The target was an MBL fold metallo-hydrolase from a Gemmatimonadota bacterium, possibly just one domain of it.

Target sequence: MSAFKPQQRHLAIDDRTFHFVSYEAHPPNERRGELGGPAMWYLMVEGRRCPAVAYDPAQELEDVDRALTRWVHANALAPAATTPPS

Starting nanobody, numbered sequentially along the chain: QVQLQESGGGLVQAGGSLRLSCAASGSTSSIITMGWYRQAPGKQRELVAAITSTEVPGYANSVKGRFTISRDNAANTVYLQMNSLKPEDTAVYYCNVDAFVSPLSLEEYWGQGTQVTVSS

A model of the two together, with the target as the first chain:
């Protein structure tokens, strides 16, 4: 049995740096308004942790980076807001 | 901008079931986390369940094992299946989403709420 070791990844995508931190499975934290859940990678944004993809200790870091990059393109770099046509 | 529309609330006897739905419209491709909060009279609003963009759910201890959250990403809809309902579950349930409004910028959106009343 091994203890969980948090990992960090800084991914450069489209001239931006995305900071991801892995976090172990955890119980709910009512003080922080957080639900419990399995181990996941989180995007650190504006002082918040945005859940991205599940953490898998068997996964190679190259595959993690590929999954995080896909997640960034699908979510964080997707068209953010629409404006009404003028 | 994201608009949220809840449905599925109502009156049910203890032990019964209800299924809440919340459909999102607007700039839905940027939606990350969808979830449900509830607020009973005289109490603070509390987080009940949330589900990530990759469909990883999370639950408050008070509902774990009785409630199931799911989402349909193609329809941008989140569901809350509520089983074994108790009078303590009586509350207004609010749909909530986090969405990116620009790279590295998140915004939170709320529905108007739907009443769930569980009679003893």
């Amino acid at each position: 049995m091994s203890a969980f070791k948090p990992q960090q990844r800084h991914l450069a995508i489209d001239d931006r740096t995305f900071h991801f931190v892995s976090y172990e499975a955890h119980p709910p934290n009512e003080r922080r308004g957080e639900l419990g859940g399995p181990a996941m990678w989180y995007l650190m944004v504006e002082g918040r942790r945005c859940p991205a993809v599940a953490y898998d200790p068997a996964q190679e870091l190259e595959d993690v980076d590929r999954a995080l990059t896909r997640w960034v393109h699908a979510n964080a770099l997707a068209p953010a807001a629409t404006t009404p046509p003028s | 901008q994201v608009q949220l529309q809840e449905s599925g609330g109502g009156l049910v006897q203890a032990g019964g079931s209800l299924r809440l739905s919340c459909a999102a419209s607007g700039s839905t491709s940027s939606i990350i986390t969808m979830g449900w909060y509830r607020q009973a009279p005289g109490k603070q609003r509390e987080l009940v369940a949330a589900i990530t963009s990759t469909e990883v759910p999370g639950y408050a201890n008070s509902v774990k094992g009785r409630f199931t959250i799911s989402r349909d990403n193609a329809a941008n809809t989140v569901y809350l299946q509520m089983n074994s309902l108790k009078p303590e579950d009586t509350a207004v349930y609010y749909c909530n989403v986090d969405a990116f409004v620009s790279p590295l910028s998140l915004e939170e959106y709320w529905g108007q709420g739907t009443q769930v009343t569980v009679s003893s």

All structures and binding outcomes described here were computed, not measured.

Round 1 applied S29L/G58K/P103Q/L106N to the starting nanobody and ranked far lower. In the binder's CDR3 loop, P103 had rested against target R16 and L77, and L106 against target V45 and C50. Replacing both with polar amides may have spoiled that packing, but the variant could not be placed reliably, and no one swap could be blamed.

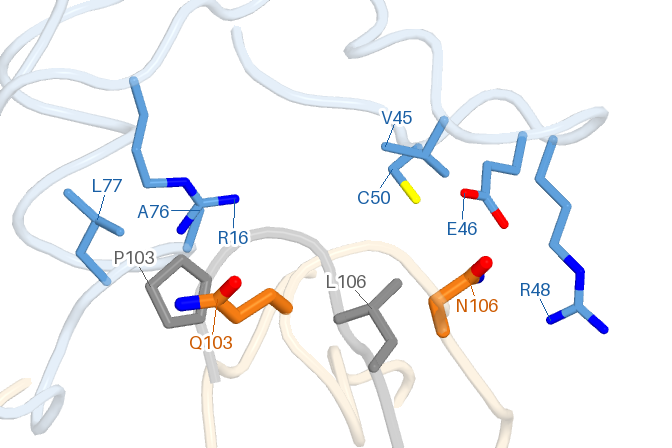
P103Q/L106N near target R16, V45, C50 and L77, with old side chains in gray, new ones in orange and target residues in blue. These views use one predicted model apiece and draw its polar contacts as dashes; a bond that most other predictions lack is treated as absent in the text.

Round 2, S29W/I31Q/P57M/G58D, was predicted to weaken binding. The original residues had only brushed the target, S29 and I31 around its A74 to P79 stretch, and P57 and G58 near its L35 and G36. With no dependable model of the new complex, these light contacts did not explain the drop.

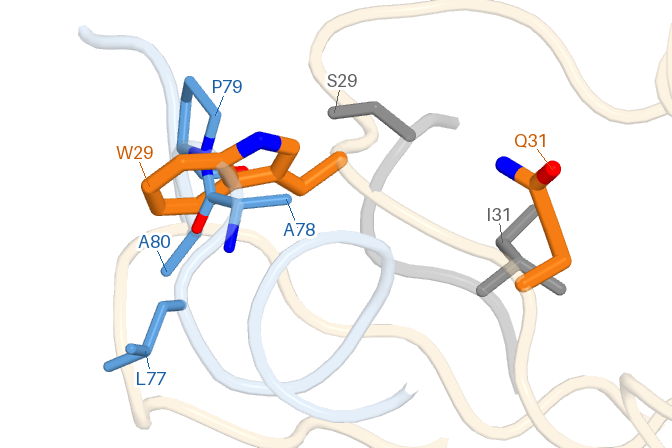
S29W/I31Q overlaid on the earlier pose, beside target L77, A78, P79 and A80.

Round 3 tried A99R alone, which was predicted to be harmless but no improvement. Neither side chain at this CDR3 position held a lasting contact with the target, although binder P103 picked up packing on target F18. The swap was not kept.

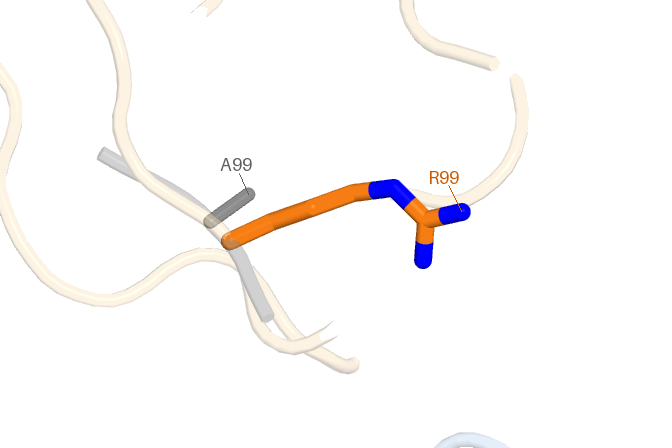
A99R, with no target residue close enough to be drawn.

In round 4, S27E/I31L/D98L/S105L ranked about level with the start and was set aside. The leucines at 98 and 105 gave up a salt bridge to target R48 and a hydrogen bond to target E46, while positions 27 and 31 lost only faint contacts. Binder I32 and S53 left target W71, but new packing appeared on target P51, N75 and P79, which may have offset the losses.

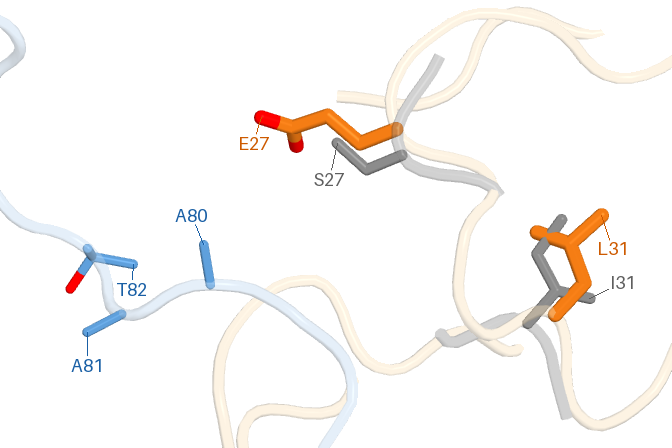
S27E/I31L with target A80, A81 and T82.

Round 5 made the single swap F100H, and predicted binding was far weaker. Binder F100 had sat among target L43, C50, W71, N75 and A76, a largely nonpolar patch. The variant had no convincing placement, which suggested that histidine's smaller, more polar ring could not stand in for phenylalanine there.

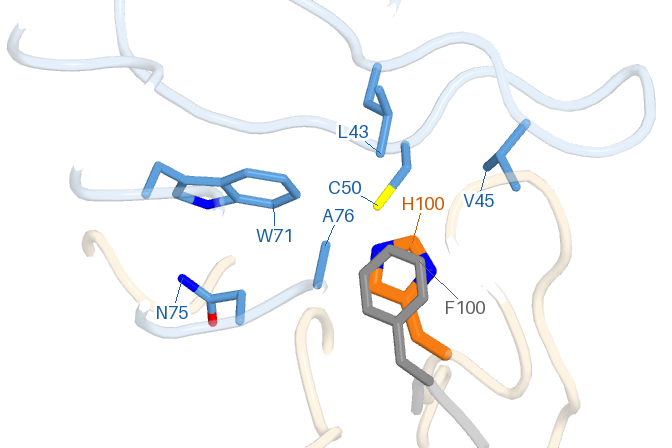
F100H overlaid on the earlier pose, among target L43, V45, C50, W71, N75 and A76.

Round 6, Y59T/D98E/V101F/P103H, came out far behind in the prediction. D98E kept the charge that had paired with target R48 but lengthened its reach, and P103H put a polar ring where proline had met target R16 and L77. Either might have disturbed CDR3, though the binding geometry was too uncertain to tell.

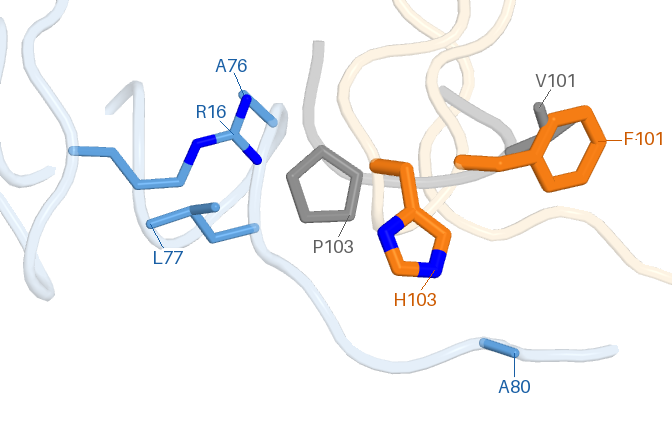
V101F/P103H near target R16, A76, L77 and A80.

Round 7 introduced D98H/S102F/P103W/S105R, a set predicted to be harmful. It removed the acid facing target R48, replaced the serine bonded to target E46, and put large aromatics near target A76 and L77. Crowding at the loop tip was a possible cause, but no trustworthy complex emerged to confirm it.

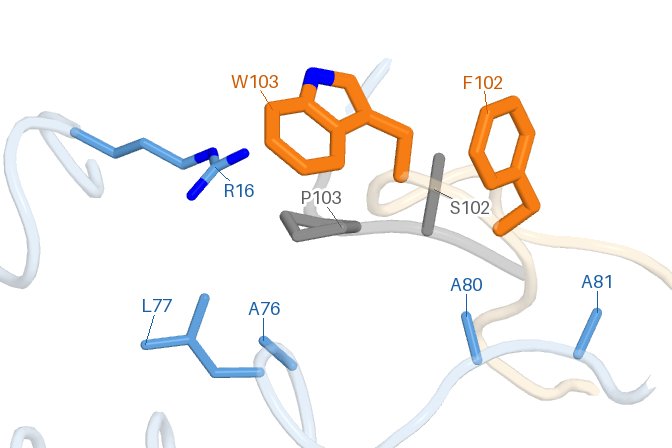
S102F/P103W overlaid on the earlier pose, near target R16, A76 and L77.

In round 8, I32D alone ranked far lower. This CDR1 isoleucine had lain against target C50, W71 and N75, sharing the patch used by binder F100. The variant found no clear binding position, probably because a carboxylate is costly to strip of water and bury against nonpolar side chains.

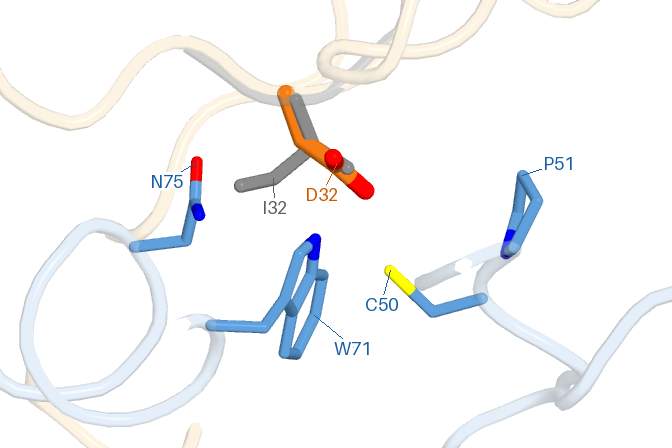
I32D overlaid on the earlier pose, with target C50, P51, W71 and N75.

Round 9, T33L/Y59L/F100Y/P103L, was predicted to weaken binding greatly. Binder T33 and Y59 had made only glancing contacts, whereas F100 and P103 had been well packed. A tyrosine hydroxyl may have fitted poorly near target L43 and W71, or the loop may have missed proline's rigidity. The uncertain model could not separate these ideas.

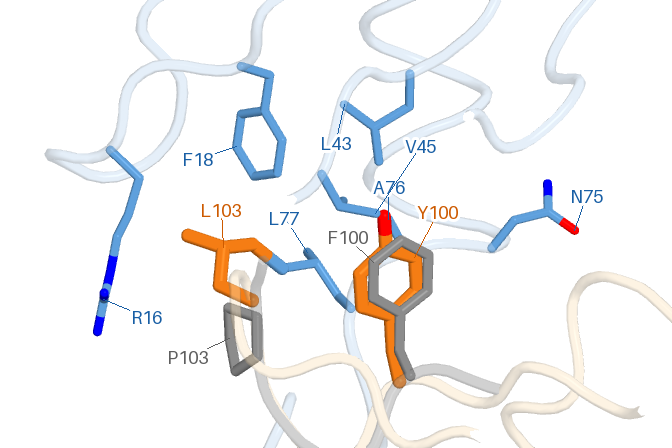
F100Y/P103L with target R16, F18, L43, N75 and L77.

With I32S/V56T/F100T/V101Y in round 10, predicted binding was much weaker. Binder I32 and F100 had both covered target C50 and W71, and V56 had leaned on target P38 and M40. All three became small polar residues, so lost hydrophobic contact was a likely cause, although the variant could not be positioned with confidence.

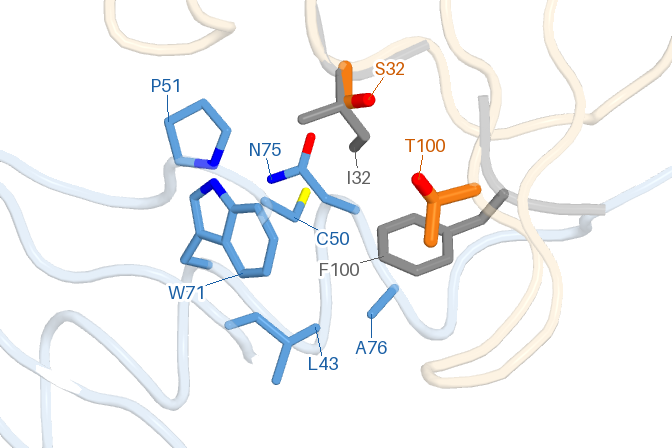
I32S/F100T overlaid on the earlier pose, among target L43, C50, W71 and N75.

Round 11 tested Y59W, which left the ranking essentially unchanged. Tryptophan grazed target P28, L35 and G36 just as tyrosine had, so the larger ring seemed to add nothing. Binder S53 lost its hydrogen bond to target W71 at no evident cost. The start remained the running best.

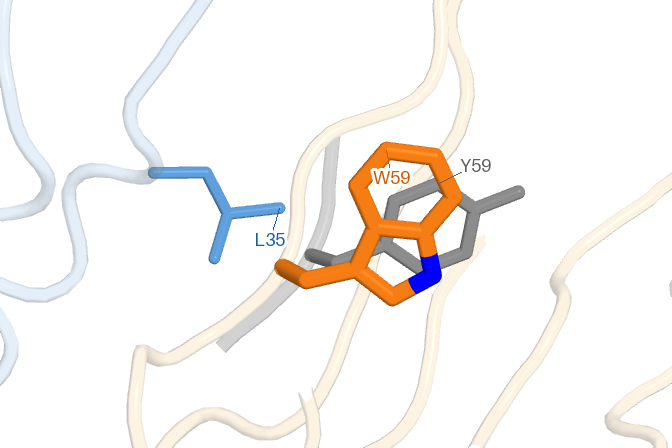
Y59W beside target L35.

Round 12, S30G/I32V/S102R/S105K, was predicted to strengthen binding and became the running best. Binder K105 formed a salt bridge with target E46, where serine had offered a hydrogen bond. V32 stayed nonpolar, keeping target C50 and W71 and trading N75 for P51, though binder F100 lost its packing on W71. G30 and R102 had little or no contact. The new charge pair was a plausible contributor, but it was not tested alone.

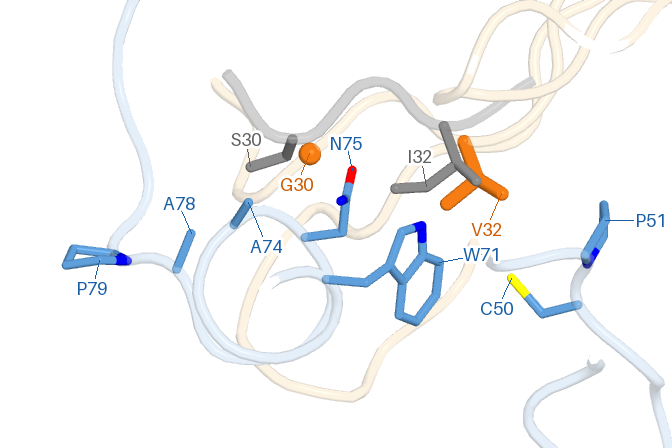
S30G/I32V with target C50, P51, W71, N75 and A78.

Round 13 added D98K to the new running best and ranked lower. The aspartate's salt bridge with target R48 disappeared, lysine found no stable partner, and binder V32 came off target W71. Since a set containing neutral D98L had been tolerated, repulsion between lysine and arginine may have mattered more than the missing bridge.

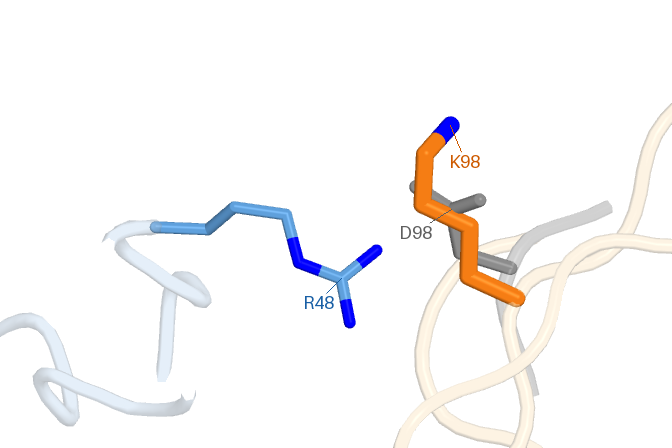
D98K and target R48.

In round 14, S29R came out ahead in the prediction and was carried forward. In the running best, binder S29 had packed against target A78 and hydrogen-bonded to its backbone. Arginine kept that bond and packed on target A80 instead, while target W71 regained binder F100 and lost V32. A long side chain able to donate hydrogen bonds may have suited this alanine-rich stretch, where small side chains leave the backbone accessible.

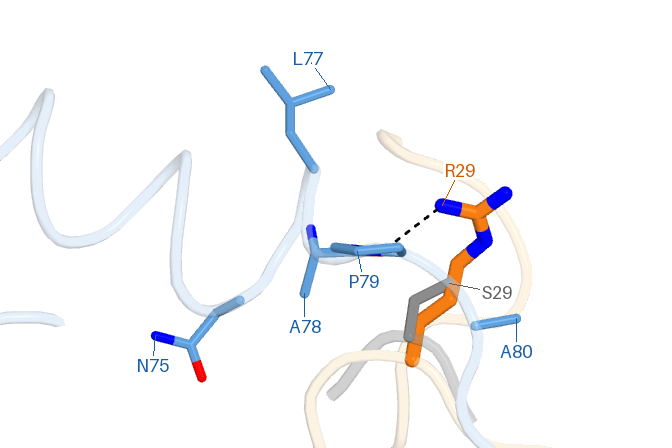
S29R alongside target N75, L77, A78, P79 and A80.

Round 15 repeated D98K with R29 in place, and the swap was predicted to be very harmful. Again the bridge to target R48 was lost and lysine made no lasting contact. Binder G26 and T28 also lost backbone hydrogen bonds to target T83 and A81, and binder S25 left target P85. This loosening along the target's tail may have accounted for the larger penalty.

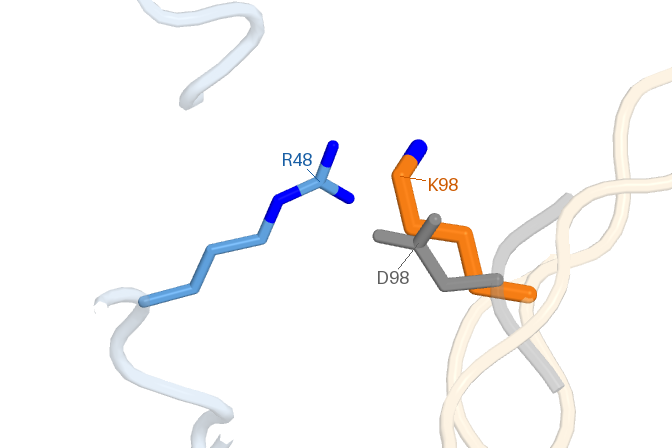
D98K shown with target R48.

Round 16, S27W/R29F/T54W/P57H, ranked below the running best. Binder W54 gained packing on target V53, R70 and W71, and F29 lay against target L77 and A78. Position 29 no longer hydrogen-bonded to the target's A78 backbone, however, and the tail contacts lost in round 15 went again, with binder T28 bonding to target A80 instead. The added aromatic packing apparently did not make up the difference.

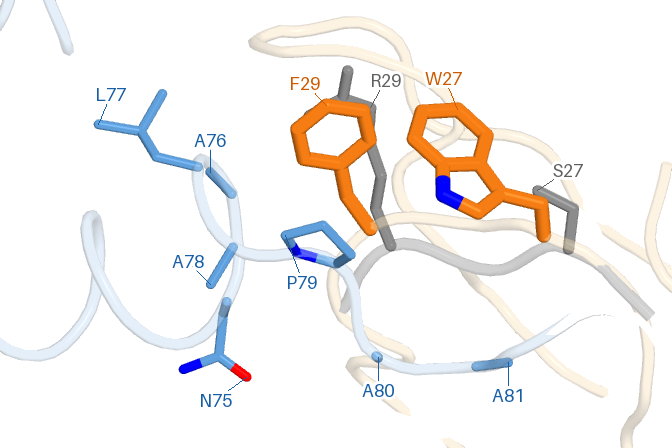
S27W/R29F along target N75 to A81.

Round 17 tried T33I, and predicted binding was about the same. Isoleucine packed on target P51, which threonine had only skimmed. Binder V32 also regained target W71, and T54 bonded to the backbone of target A52. These added contacts did not translate into a higher rank, and the swap was not kept.

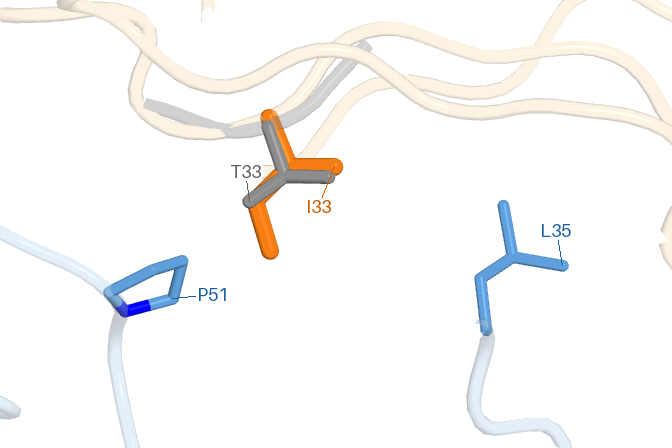
T33I with target L35 and P51.

Round 18, S27A/G58W/F100S/P103I, fell far behind in the prediction and gave no reliable complex. Serine could hardly have filled the space binder F100 had occupied among target L43, C50 and W71. That reading agreed with F100H, though bulk at 58 or the loss of proline at 103 might also have contributed.

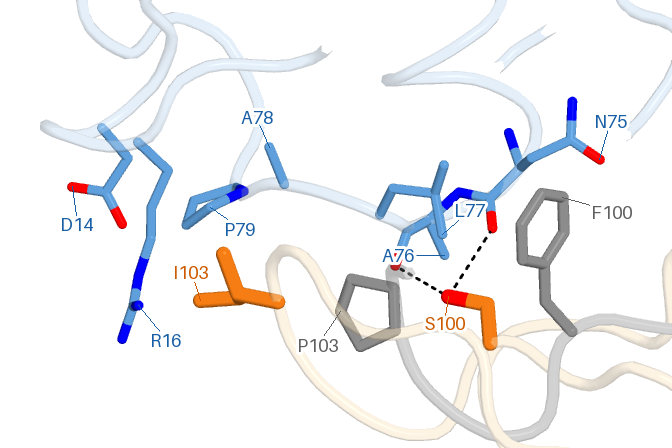
F100S/P103I near target R16, N75, A76 and L77.

Round 19 combined T33I/A99R/R102S/E107G, which ranked higher and was kept. Binder I33 packed on target P51, R99 and S102 lightly touched target P79 and A76 respectively, and position 107 stayed out of contact. Elsewhere, binder R29 gained packing on target A78, P103 gained target F18, and S53 bonded to target N75, while the tail contacts of S25, G26 and T28 were lost. T33I and A99R had each been neutral alone, so the gain may have come from their combination or from the other swaps. The contacts did not settle which.

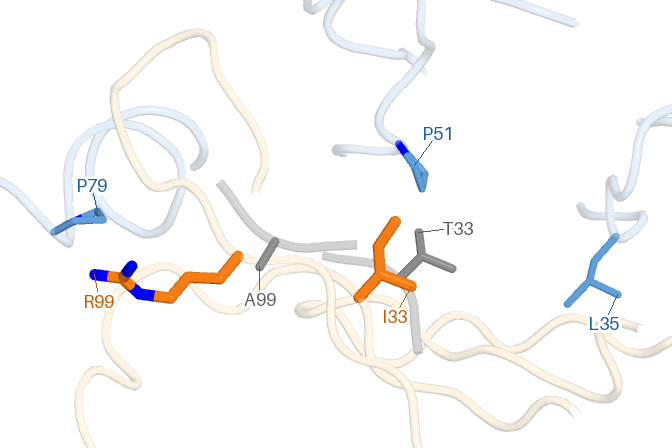
T33I/A99R with target L35, P51 and P79.

The round 19 design was the best overall, differing from the start by S29R/S30G/I32V/T33I/A99R/S105K/E107G. It ranked far above the start, and its interface was predicted with moderate confidence.

Final sequence: QVQLQESGGGLVQAGGSLRLSCAASGSTRGIVIMGWYRQAPGKQRELVAAITSTEVPGYANSVKGRFTISRDNAANTVYLQMNSLKPEDTAVYYCNVDRFVSPLKLGEYWGQGTQVTVSS

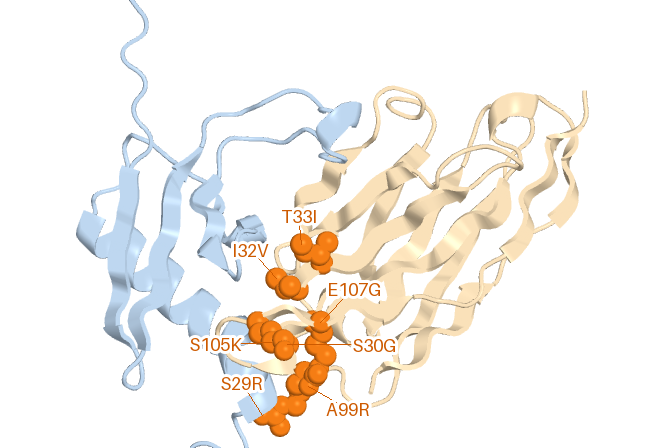
The whole final complex, with the target in pale blue, the binder in pale orange and side chains that differ from the start as orange spheres.

Overall, the predictions favored a binder that covered the nonpolar patch around target L43, C50 and W71 with phenylalanine at 100 and a branched nonpolar residue, valine or isoleucine, at 32. Around that core, binder P103 and L104 packed in the region of target R16, F18 and L77, L106 met target V45, I33 and T52 met target P51, and V56 met target P38 and M40. At the edges, the favored design paired aspartate at 98 with target R48, placed lysine at 105 against target E46 (as packing rather than a salt bridge in the final model), and used arginine at 29 to hydrogen-bond to the backbone of target A78 and A81.

The clearest things to avoid were histidine at 100, an acid at 32 and a positive charge at 98, each predicted to be harmful as a single swap. Every set that replaced binder F100 or P103 also ranked lower, although P103 was never changed alone. Extra aromatic bulk around the rim brought no predicted gain, even where it added contacts.